The target is a tRNA methyltransferase from Bacillales, possibly a single domain of it: MKIFENIINHKINTITTDELLKYAKQFHIKITRQQAHDIANYLHGSNINIFDHSGRKTVIKEIAKIAGPETAKELNKLFVQFTK

The starting binder is a nanobody, numbered sequentially along its chain: QVKLEESGGGSVQTGGSLRLTCAASGRTSSVKNYGWFRQAPGKEREFVSGIMVRIDMKGYADSVKGRFTISRDNAKNTVDLQMNSLKPEDTAIYYCAAKNSNSAKVAAEYYSYWGQGTQVTVSS

A model of the two together, with the target as the first chain:
């Protein structure tokens, strides 16, 4: 039963800059608007499944390139919580 | 601890509507997910609908999608299930459930807090 997994993956693959900034603020993850824009562009249409360990590692690696390792680490903690 | 109490159950005819309310009390600020489950006689408890509080995401089992709507009132600490276009196969005891984890999993064993259940009966 993958009800929320499908919804979460779809949101990630269609996320806008403004939505990403909203979620980042809610989860206390520091990103600038430019970083959010670059992350949203990377994610759009990517078909990434963050519930797959390999797919999640790929996303986190790219986010670290865009927003730095500390931001990527915090996001990874959140993604891992969803998978438990 | 979190205490959950369901209300709104009852009997309706096919095509009817009911609204269930789950009132949460206690350490509700720690709750990350709410769910509605149901159990028909002789069947396993099954997921009906849920909400992931922190990301405000709502999910539905395929059997109820388009007919049921989950909503949450943070000020009242309630989670409601609006059930429309009810069918006899919706007849069950409906349970409110909650968990403190952000897990996206919906199997019953991942939920730590449960209400007593409320009976919903849909007649032909």
């Amino acid at each position: 039963m993958k009800i929320f997994e499908n919804i979460i993956n779809h949101k990630i693959n269609t996320i806008t800059t403004d939505e990403l900034l909203k979620y980042a603020k809610q989860f206390h993850i520091k990103i600038t608007r430019q970083q959010a824009h670059d992350i949203a562009n990377y994610l759009h249409g990517s078909n990434i499944n963050i519930f797959d360990h390999s797919g999640r590692k790929t996303v986190i690696k790219e986010i670290a390139k865009i927003a730095g390792p500390e931001t990527a680490k915090e996001l990874n903690k959140l993604f891992v919580q969803f998978t438990k | 601890q979190v205490k959950l109490e369901e209300s709104g159950g009852g009997s309706v005819q096919t095509g009817g509507s009911l609204r269930l309310t789950c009132a949460a009390s206690g350490r509700t600020s720690s709750v990350k997910n709410y769910g509605w489950f149901r159990q028909a006689p002789g069947k396993e408890r099954e997921f009906v609908s849920g909400i992931m509080v922190r990301i405000d995401m709502k999910g539905y089992a395929d059997s109820v999608k388009g007919r049921f709507t989950i909503s949450r009132d943070n000020a009242k600490n309630t989670v409601d299930l609006q059930m429309n276009s009810l069918k006899p196969e919706d007849t069950a005891i409906y349970y409110c459930a909650a968990k403190n984890s952000n897990s996206a999993k919906v199997a019953a064993e991942y939920y730590s807090y449960w209400g007593q259940g409320t009976q919903v009966t849909v007649s032909s």

All structures and binding effects here are computed rather than measured, and could be mistaken.

## Variant 1

Is the M57I variant predicted to bind more poorly than the starting design? No, it is predicted to bind more strongly.

In the binder's CDR2 loop, Met57 lies against target Ile7, Ile8 and Lys11. Isoleucine keeps Ile7 and Ile8 and trades Lys11 for Phe4. A branched, less flexible side chain probably suits this hydrophobic helix face. This variant becomes the working design.

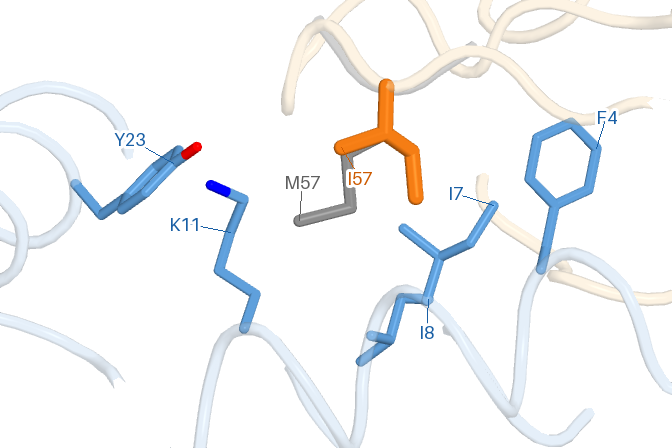
M57I beside target Phe4, Ile7, Ile8 and Lys11, with the old side chain gray, the new one orange and target residues blue. These views use one predicted model apiece and draw its polar contacts as dashes; the text counts only contacts that most of the models share.

## Variant 2

Would you expect G50I, I55W, N102V and V106I to destabilise the complex? Yes, severely: the model finds no reliable binding arrangement.

In the working design, binder Ile55 nestles among target Ile8, Tyr23, Phe27 and Phe82, while Gly50 grazes target Phe4. Larger side chains may crowd either site, but the two CDR3 changes could also contribute. The working design stands.

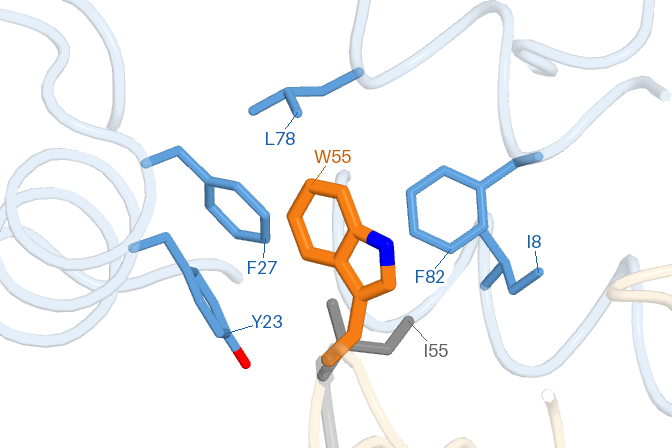
I55W with target Ile8, Tyr23, Phe27 and Phe82.

## Variant 3

Do R54K, I55E, N102I and V106L help or harm binding? They harm predicted binding and are dropped.

Binder Glu55 still touches target Phe27 and Phe82, but loses isoleucine's contacts with Ile8 and Tyr23, including a backbone hydrogen bond. Binder Ile57 also loses target Ile8. Placing a charge in a hydrophobic cluster is a plausible cause, though Ile102 also gives up a hydrogen bond to target Gln81, and Lys54 and Leu106 alter their contacts too.

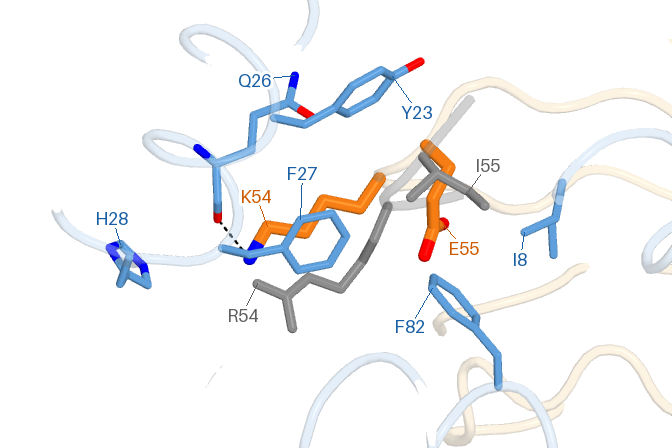
I55E and R54K with target Ile8, Tyr23, Gln26, Phe27 and Phe82.

## Variant 4

How would you characterise the impact of N102L on the bound state? Its predicted stability is about the same.

In CDR3, Asn102 hydrogen-bonds to target Gln81 and touches Phe82. Leucine rests against both without the bond, so nonpolar contact may offset the loss. The working design keeps Asn102.

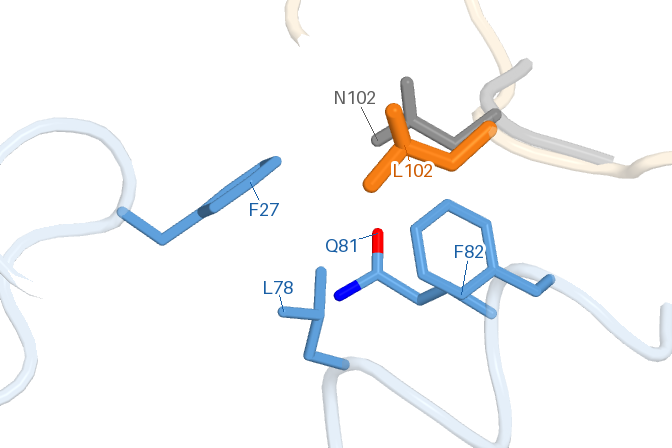
N102L beside target Gln81 and Phe82.

## Variant 5

Are R54G, I55Q, I57E and G59D a good or bad idea for binding? Bad: predicted binding drops sharply, with no dependable placement on the target.

Binder Ile55 and Ile57 normally cover a hydrophobic surface that includes target Phe4, Ile7, Ile8 and Phe27. Polar or charged replacements probably suit it poorly, and Gly54 has no side chain to offer Phe27. The set is discarded.

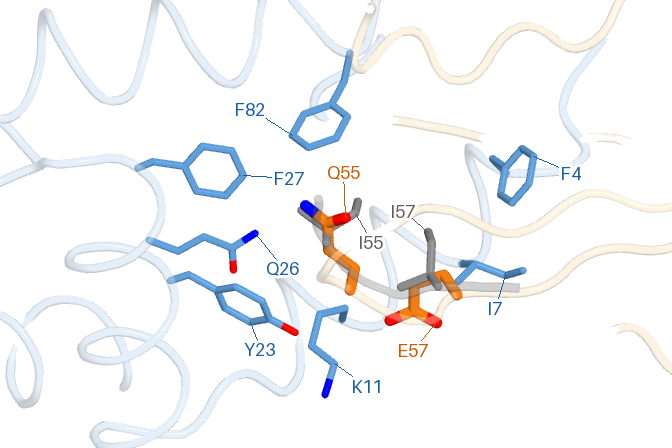
I55Q and I57E with target Phe4, Ile7, Tyr23 and Phe27.

## Variant 6

Up, down or flat: where do I51P, M52G, R54Y and G59R take predicted binding? Far down, and none is kept.

No credible complex emerges. Glycine removes the binder's Met52 side chain, which bridges target Phe4, Ile8 and Phe82, and proline may distort CDR2. The individual effects cannot be separated.

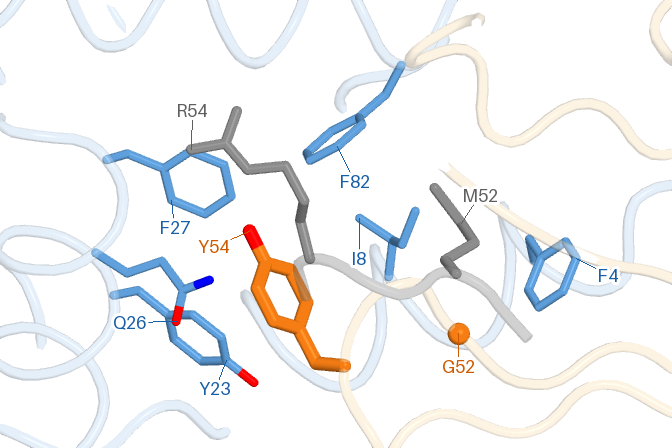
R54Y and M52G laid onto the earlier design's pose, with target Phe4, Ile8, Gln26, Phe27 and Phe82.

## Variant 7

Is it true that D56E, K58L, N102L and V106T weaken predicted binding? No, they strengthen it.

Binder Asp56 has no stable partner, whereas glutamate, one carbon longer, forms a salt bridge with target Lys22. Leu58 skims target Phe4 and Ile7 as lysine did, and Thr106 keeps Phe4 but loses Met1. Binder Ile57 gains target Lys11, while framework Phe47 loses Met1. Since N102L alone makes little difference, the salt bridge is an attractive explanation, though it is not isolated. All four changes enter the working design.

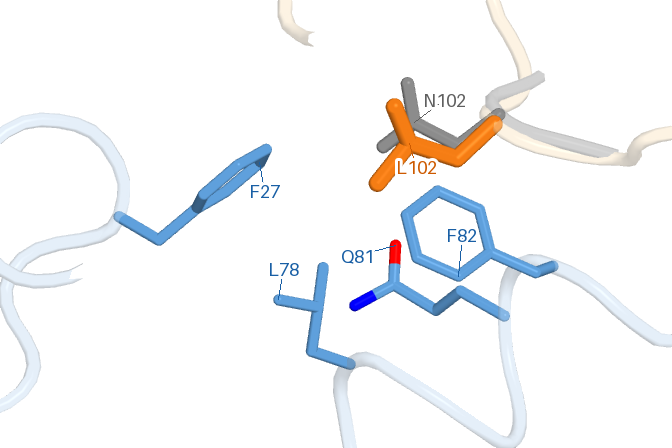
N102L with target Phe27, Leu78, Gln81 and Phe82.

## Variant 8

Would you expect I55L, E56T, G59P and K105Q to destabilise the complex? Yes, greatly: the binder has no convincing modelled position.

Binder Thr56 cannot form the salt bridge to target Lys22, Leu55 changes the shape presented to the aromatic cluster, and Pro59 restricts the backbone. Any of these may matter, as may replacing Lys105 beside target Lys84. Nothing carries forward.

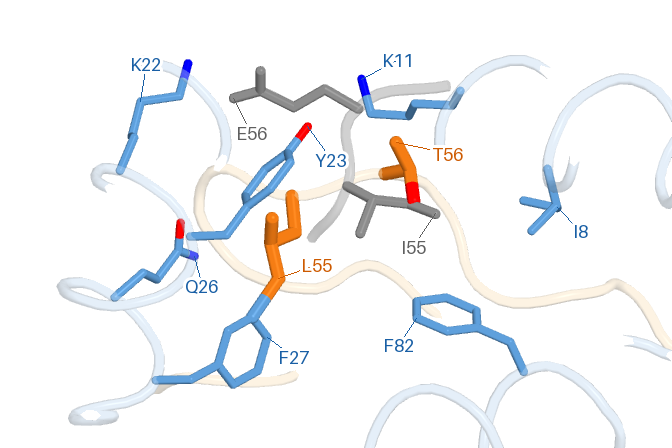
I55L and E56T with target Ile8, Lys22, Tyr23 and Phe27.

## Variant 9

Do G59V, L102W, S103R and T106L help or harm? They badly harm predicted binding, leaving no trustworthy arrangement.

Every change adds bulk. Binder Gly59 lies close to target Ile3, Phe4 and Ile7, and Ser103 hydrogen-bonds to the backbone of target Lys84. Larger residues may not fit these close approaches. The working design is unchanged.

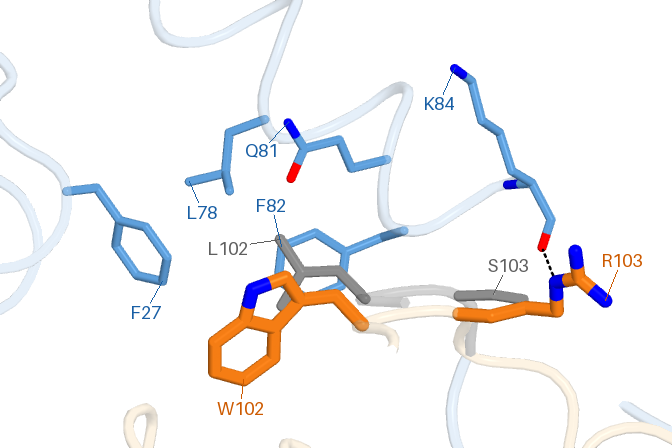
L102W and S103R with target Gln81, Phe82 and Lys84.

## Variant 10

How do I57L, A104P, K105R and Y111L affect the bound state? It is predicted to be much less stable, so they are rejected.

Binder Ala104 makes a backbone-to-backbone hydrogen bond with target Phe82. Proline, which lacks an amide hydrogen, loses that bond, although it keeps Phe51 and gains Phe4 and Ile8. Meanwhile, binder Leu57 loses target Lys11, Arg105 only brushes Lys84, and Leu111 drifts from Phe4. The lost bond may well contribute; the added nonpolar contacts do not rescue the set.

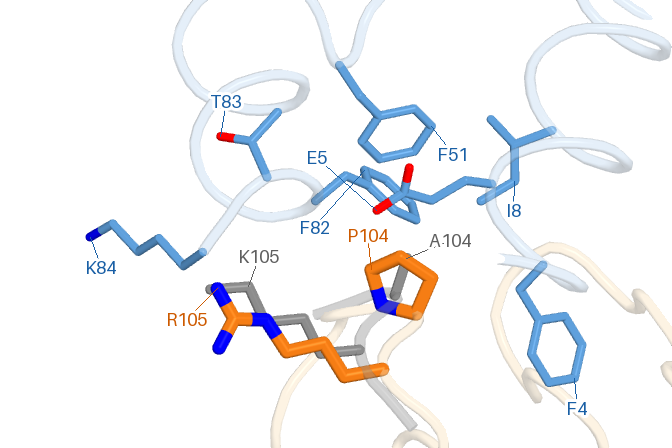
A104P and K105R with target Phe4, Phe51, Phe82 and Lys84.

## Variant 11

Are N33L, I57F, G59V and A104W a good or bad idea? Bad: predicted binding falls steeply, and no reliable complex forms.

Binder positions 33 (in CDR1), 57 and 59 all neighbour target Phe4, while Ala104 sits against target Phe51. Enlarging these side chains together probably overfills the interface, however hydrophobic it is. The variant is set aside.

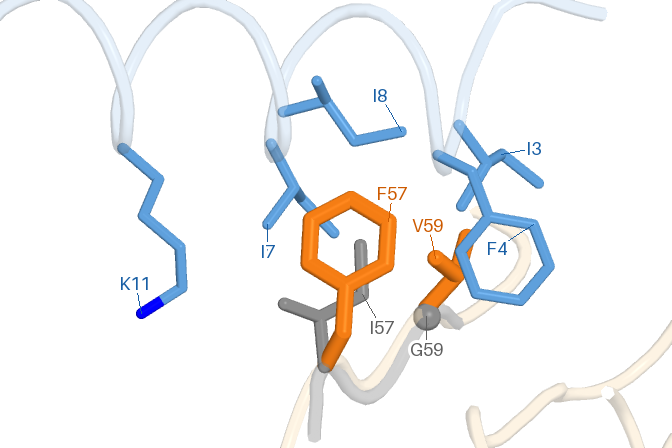
I57F and G59V laid onto the earlier design's pose, with target Ile3, Phe4, Ile7 and Ile8.

## Variant 12

Up, down or flat: what do R54D, I57F, S103G and A104F do to predicted binding? Far down, with the binder's placement left uncertain.

Aspartate cannot donate binder Arg54's side-chain hydrogen bond to the backbone of target Gln26, and glycine removes the Ser103 hydroxyl that bonds to target Lys84. The phenylalanines may add crowding. None is retained.

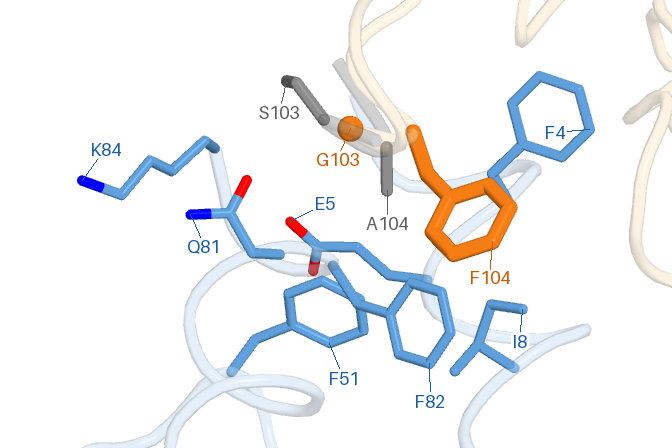
A104F and S103G with target Phe51, Phe82 and Lys84.

## Variant 13

Is a variant with V53I, K99D, A107S and Y110H predicted to bind more poorly than the working design? No, it is predicted to bind more strongly.

None of the original residues touches the target consistently, and of the replacements only His110 brushes it, at Lys84. Elsewhere, binder Glu56 gains a hydrogen bond to target Tyr23, and Ala104 settles against target Phe82. The loops may be better positioned, but the contacts do not reveal which change is responsible. This becomes the working design.

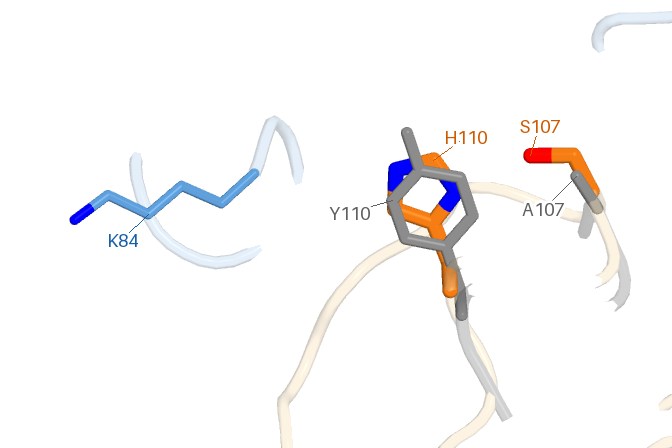
Y110H and A107S with target Lys84.

## Variant 14

Would you expect G50H, R54I, L58V and S103Y to destabilise the complex? Yes, markedly, with no convincing bound structure predicted.

Binder Ile54 has no side-chain donor for target Gln26, while His50 and Tyr103 put rings where small residues approach target Phe4 and Lys84. Lost bonding and crowding are both plausible. The working design stays.

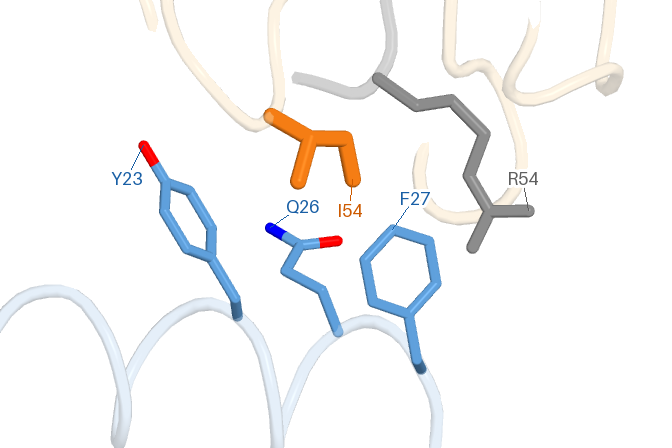
R54I with target Tyr23, Gln26 and Phe27.

## Variant 15

Do I57F, G59H, L102V and S103F help or harm? They greatly harm predicted binding, and the model cannot place the binder with confidence.

Rings at binder positions 57 and 59 may collide with the target helix bearing Phe4 and Ile7. Binder Phe103 also lacks serine's hydroxyl for target Lys84. These changes are dropped.

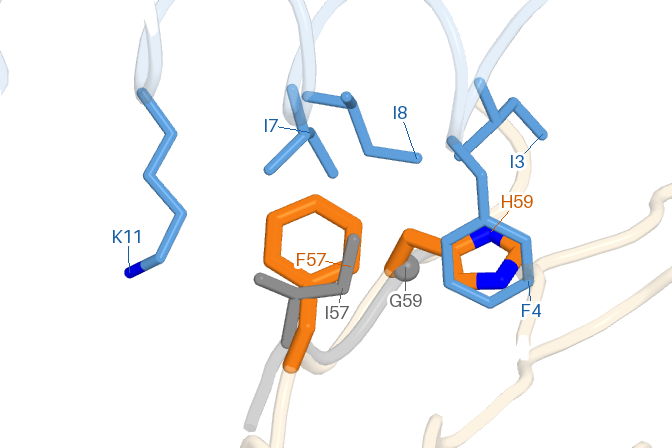
I57F and G59H laid onto the earlier design's pose, with target Ile3, Phe4, Ile7 and Ile8.

## Variant 16

What is the impact of I53V, E56D, L102Q and S107A on the bound state? It is strongly destabilised in the prediction, so none is adopted.

Binder Asp56 loses both the salt bridge to target Lys22 and the hydrogen bond to Tyr23. Gln102 still touches target Gln81 and Phe82, and positions 53 and 107 remain without steady partners. This suggests that glutamate's reach matters beyond its charge, although undoing V53I and A107S could also contribute.

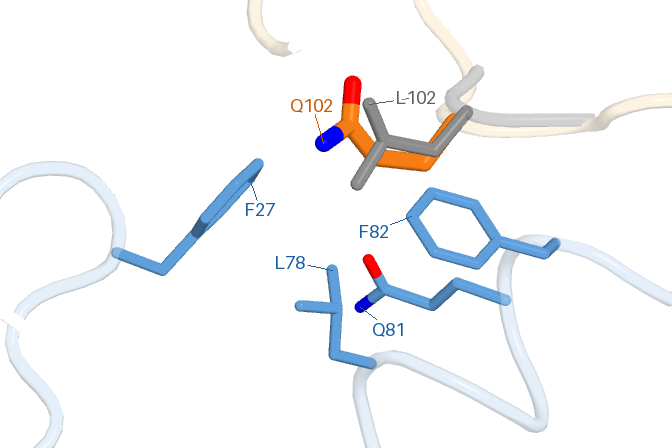
L102Q with target Phe27, Gln81 and Phe82.

## Variant 17

Are I51L, M52L, R54K and Y111F a good or bad idea? Bad: predicted binding drops a long way, and the working design stands.

Binder Leu52 keeps target Phe4 but misses Ile8 and Phe82, which the longer methionine reaches. Lys54 loses arginine's side-chain bond to the backbone of target Gln26. Binder Glu56 also loses its bond to target Tyr23, and Phe111 slips away from Phe4. Chemically conservative changes can apparently add up to a poor fit.

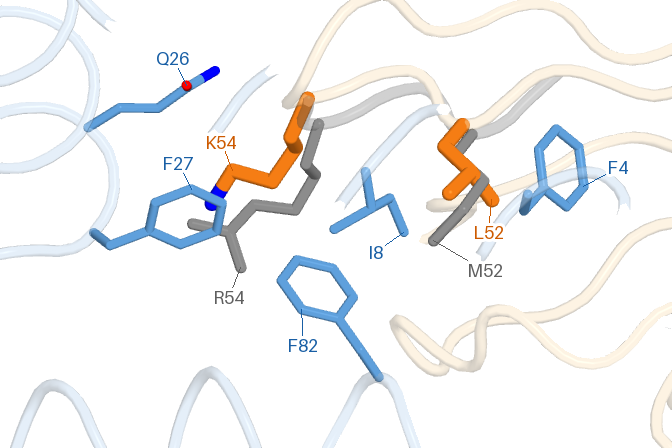
R54K and M52L with target Phe4, Ile8, Gln26, Phe27 and Phe82.

## Variant 18

Up, down or flat: how does R54M affect predicted binding? Far down, so Arg54 stays.

Binder Met54 retains its own backbone hydrogen bond to target Gln26 and lies against Gln26 and Phe27, but loses arginine's side-chain bond. Over in CDR3, Ala104 loses target Phe51 and Phe82, including the backbone bond, and meets Phe4 instead, while Thr106 gains Ile3. Arginine therefore seems to help seat the whole binder. Hydrogen bonding may be only part of the reason, since Lys54 makes such a bond in variant 3, which still fares worse.

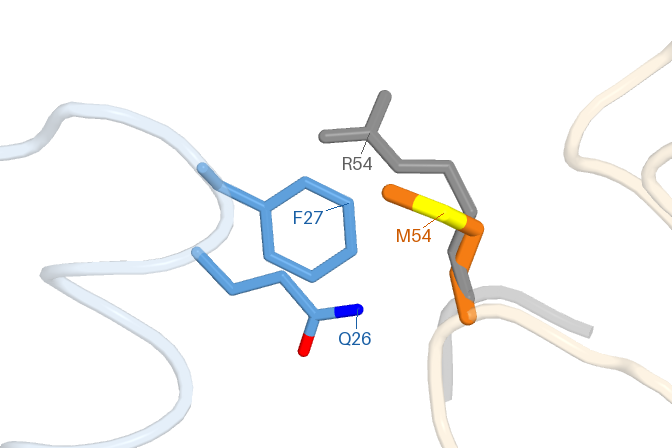
R54M with target Gln26 and Phe27.

## Variant 19

Is it true that G50Y weakens predicted binding? Yes, drastically, and no reliable complex is found.

Binder Gly50 lies close to target Phe4, probably leaving no room for a tyrosine ring. As a lone change, this supports crowding as an explanation for the variants containing G50I and G50H. Glycine is kept.

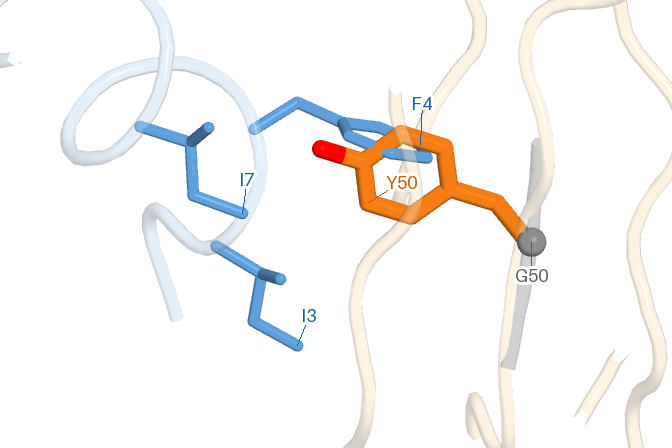
G50Y laid onto the earlier design's pose, with target Ile3, Phe4 and Ile7.

## What the predictions favor

The best design is variant 13, carrying V53I, D56E, M57I, K58L, K99D, N102L, V106T, A107S and Y110H. It is predicted to bind far better than the start, with a confidently modelled interface.

Its sequence is: QVKLEESGGGSVQTGGSLRLTCAASGRTSSVKNYGWFRQAPGKEREFVSGIMIRIEILGYADSVKGRFTISRDNAKNTVDLQMNSLKPEDTAIYYCAADNSLSAKTSAEHYSYWGQGTQVTVSS

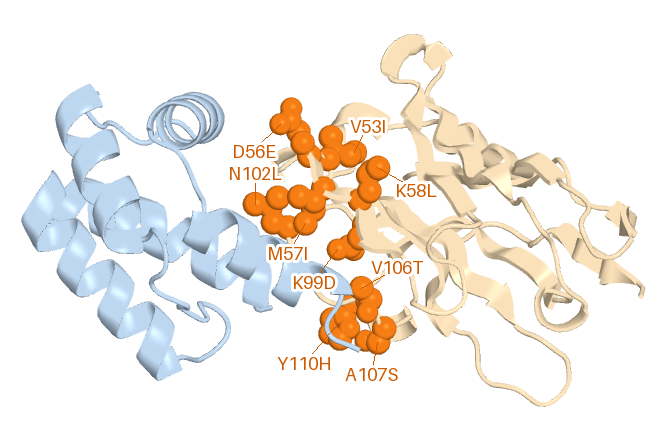
The final complex, with the target pale blue, the binder pale orange and side chains that differ from the start shown as orange spheres.

The predictions favor a closely fitted hydrophobic core. Binder Met52, Ile55 and Ile57 cover target Phe4, Ile7, Ile8, Tyr23, Phe27 and Phe82, with framework Phe47 against Ile3 and Phe4. Alongside it, they favor long, charged side chains: binder Arg54 at target Gln26 and Phe27, and Glu56 reaching Lys22 and Tyr23.

In CDR3, they favor small residues at Ser103 and Ala104, which hydrogen-bond to the target's backbone at Lys84 and Phe82, with binder Lys105 bonding to the backbone of Thr83. Position 102 accepts either asparagine or leucine.

They disfavor polar replacements in the core, loss of Arg54, a shorter side chain at 56, proline at 104, and bulk at Gly50, Gly59, Ser103 or Ala104. Of these warnings, only those about Arg54 and Gly50 rest on single changes; the others are inferred from changes made together.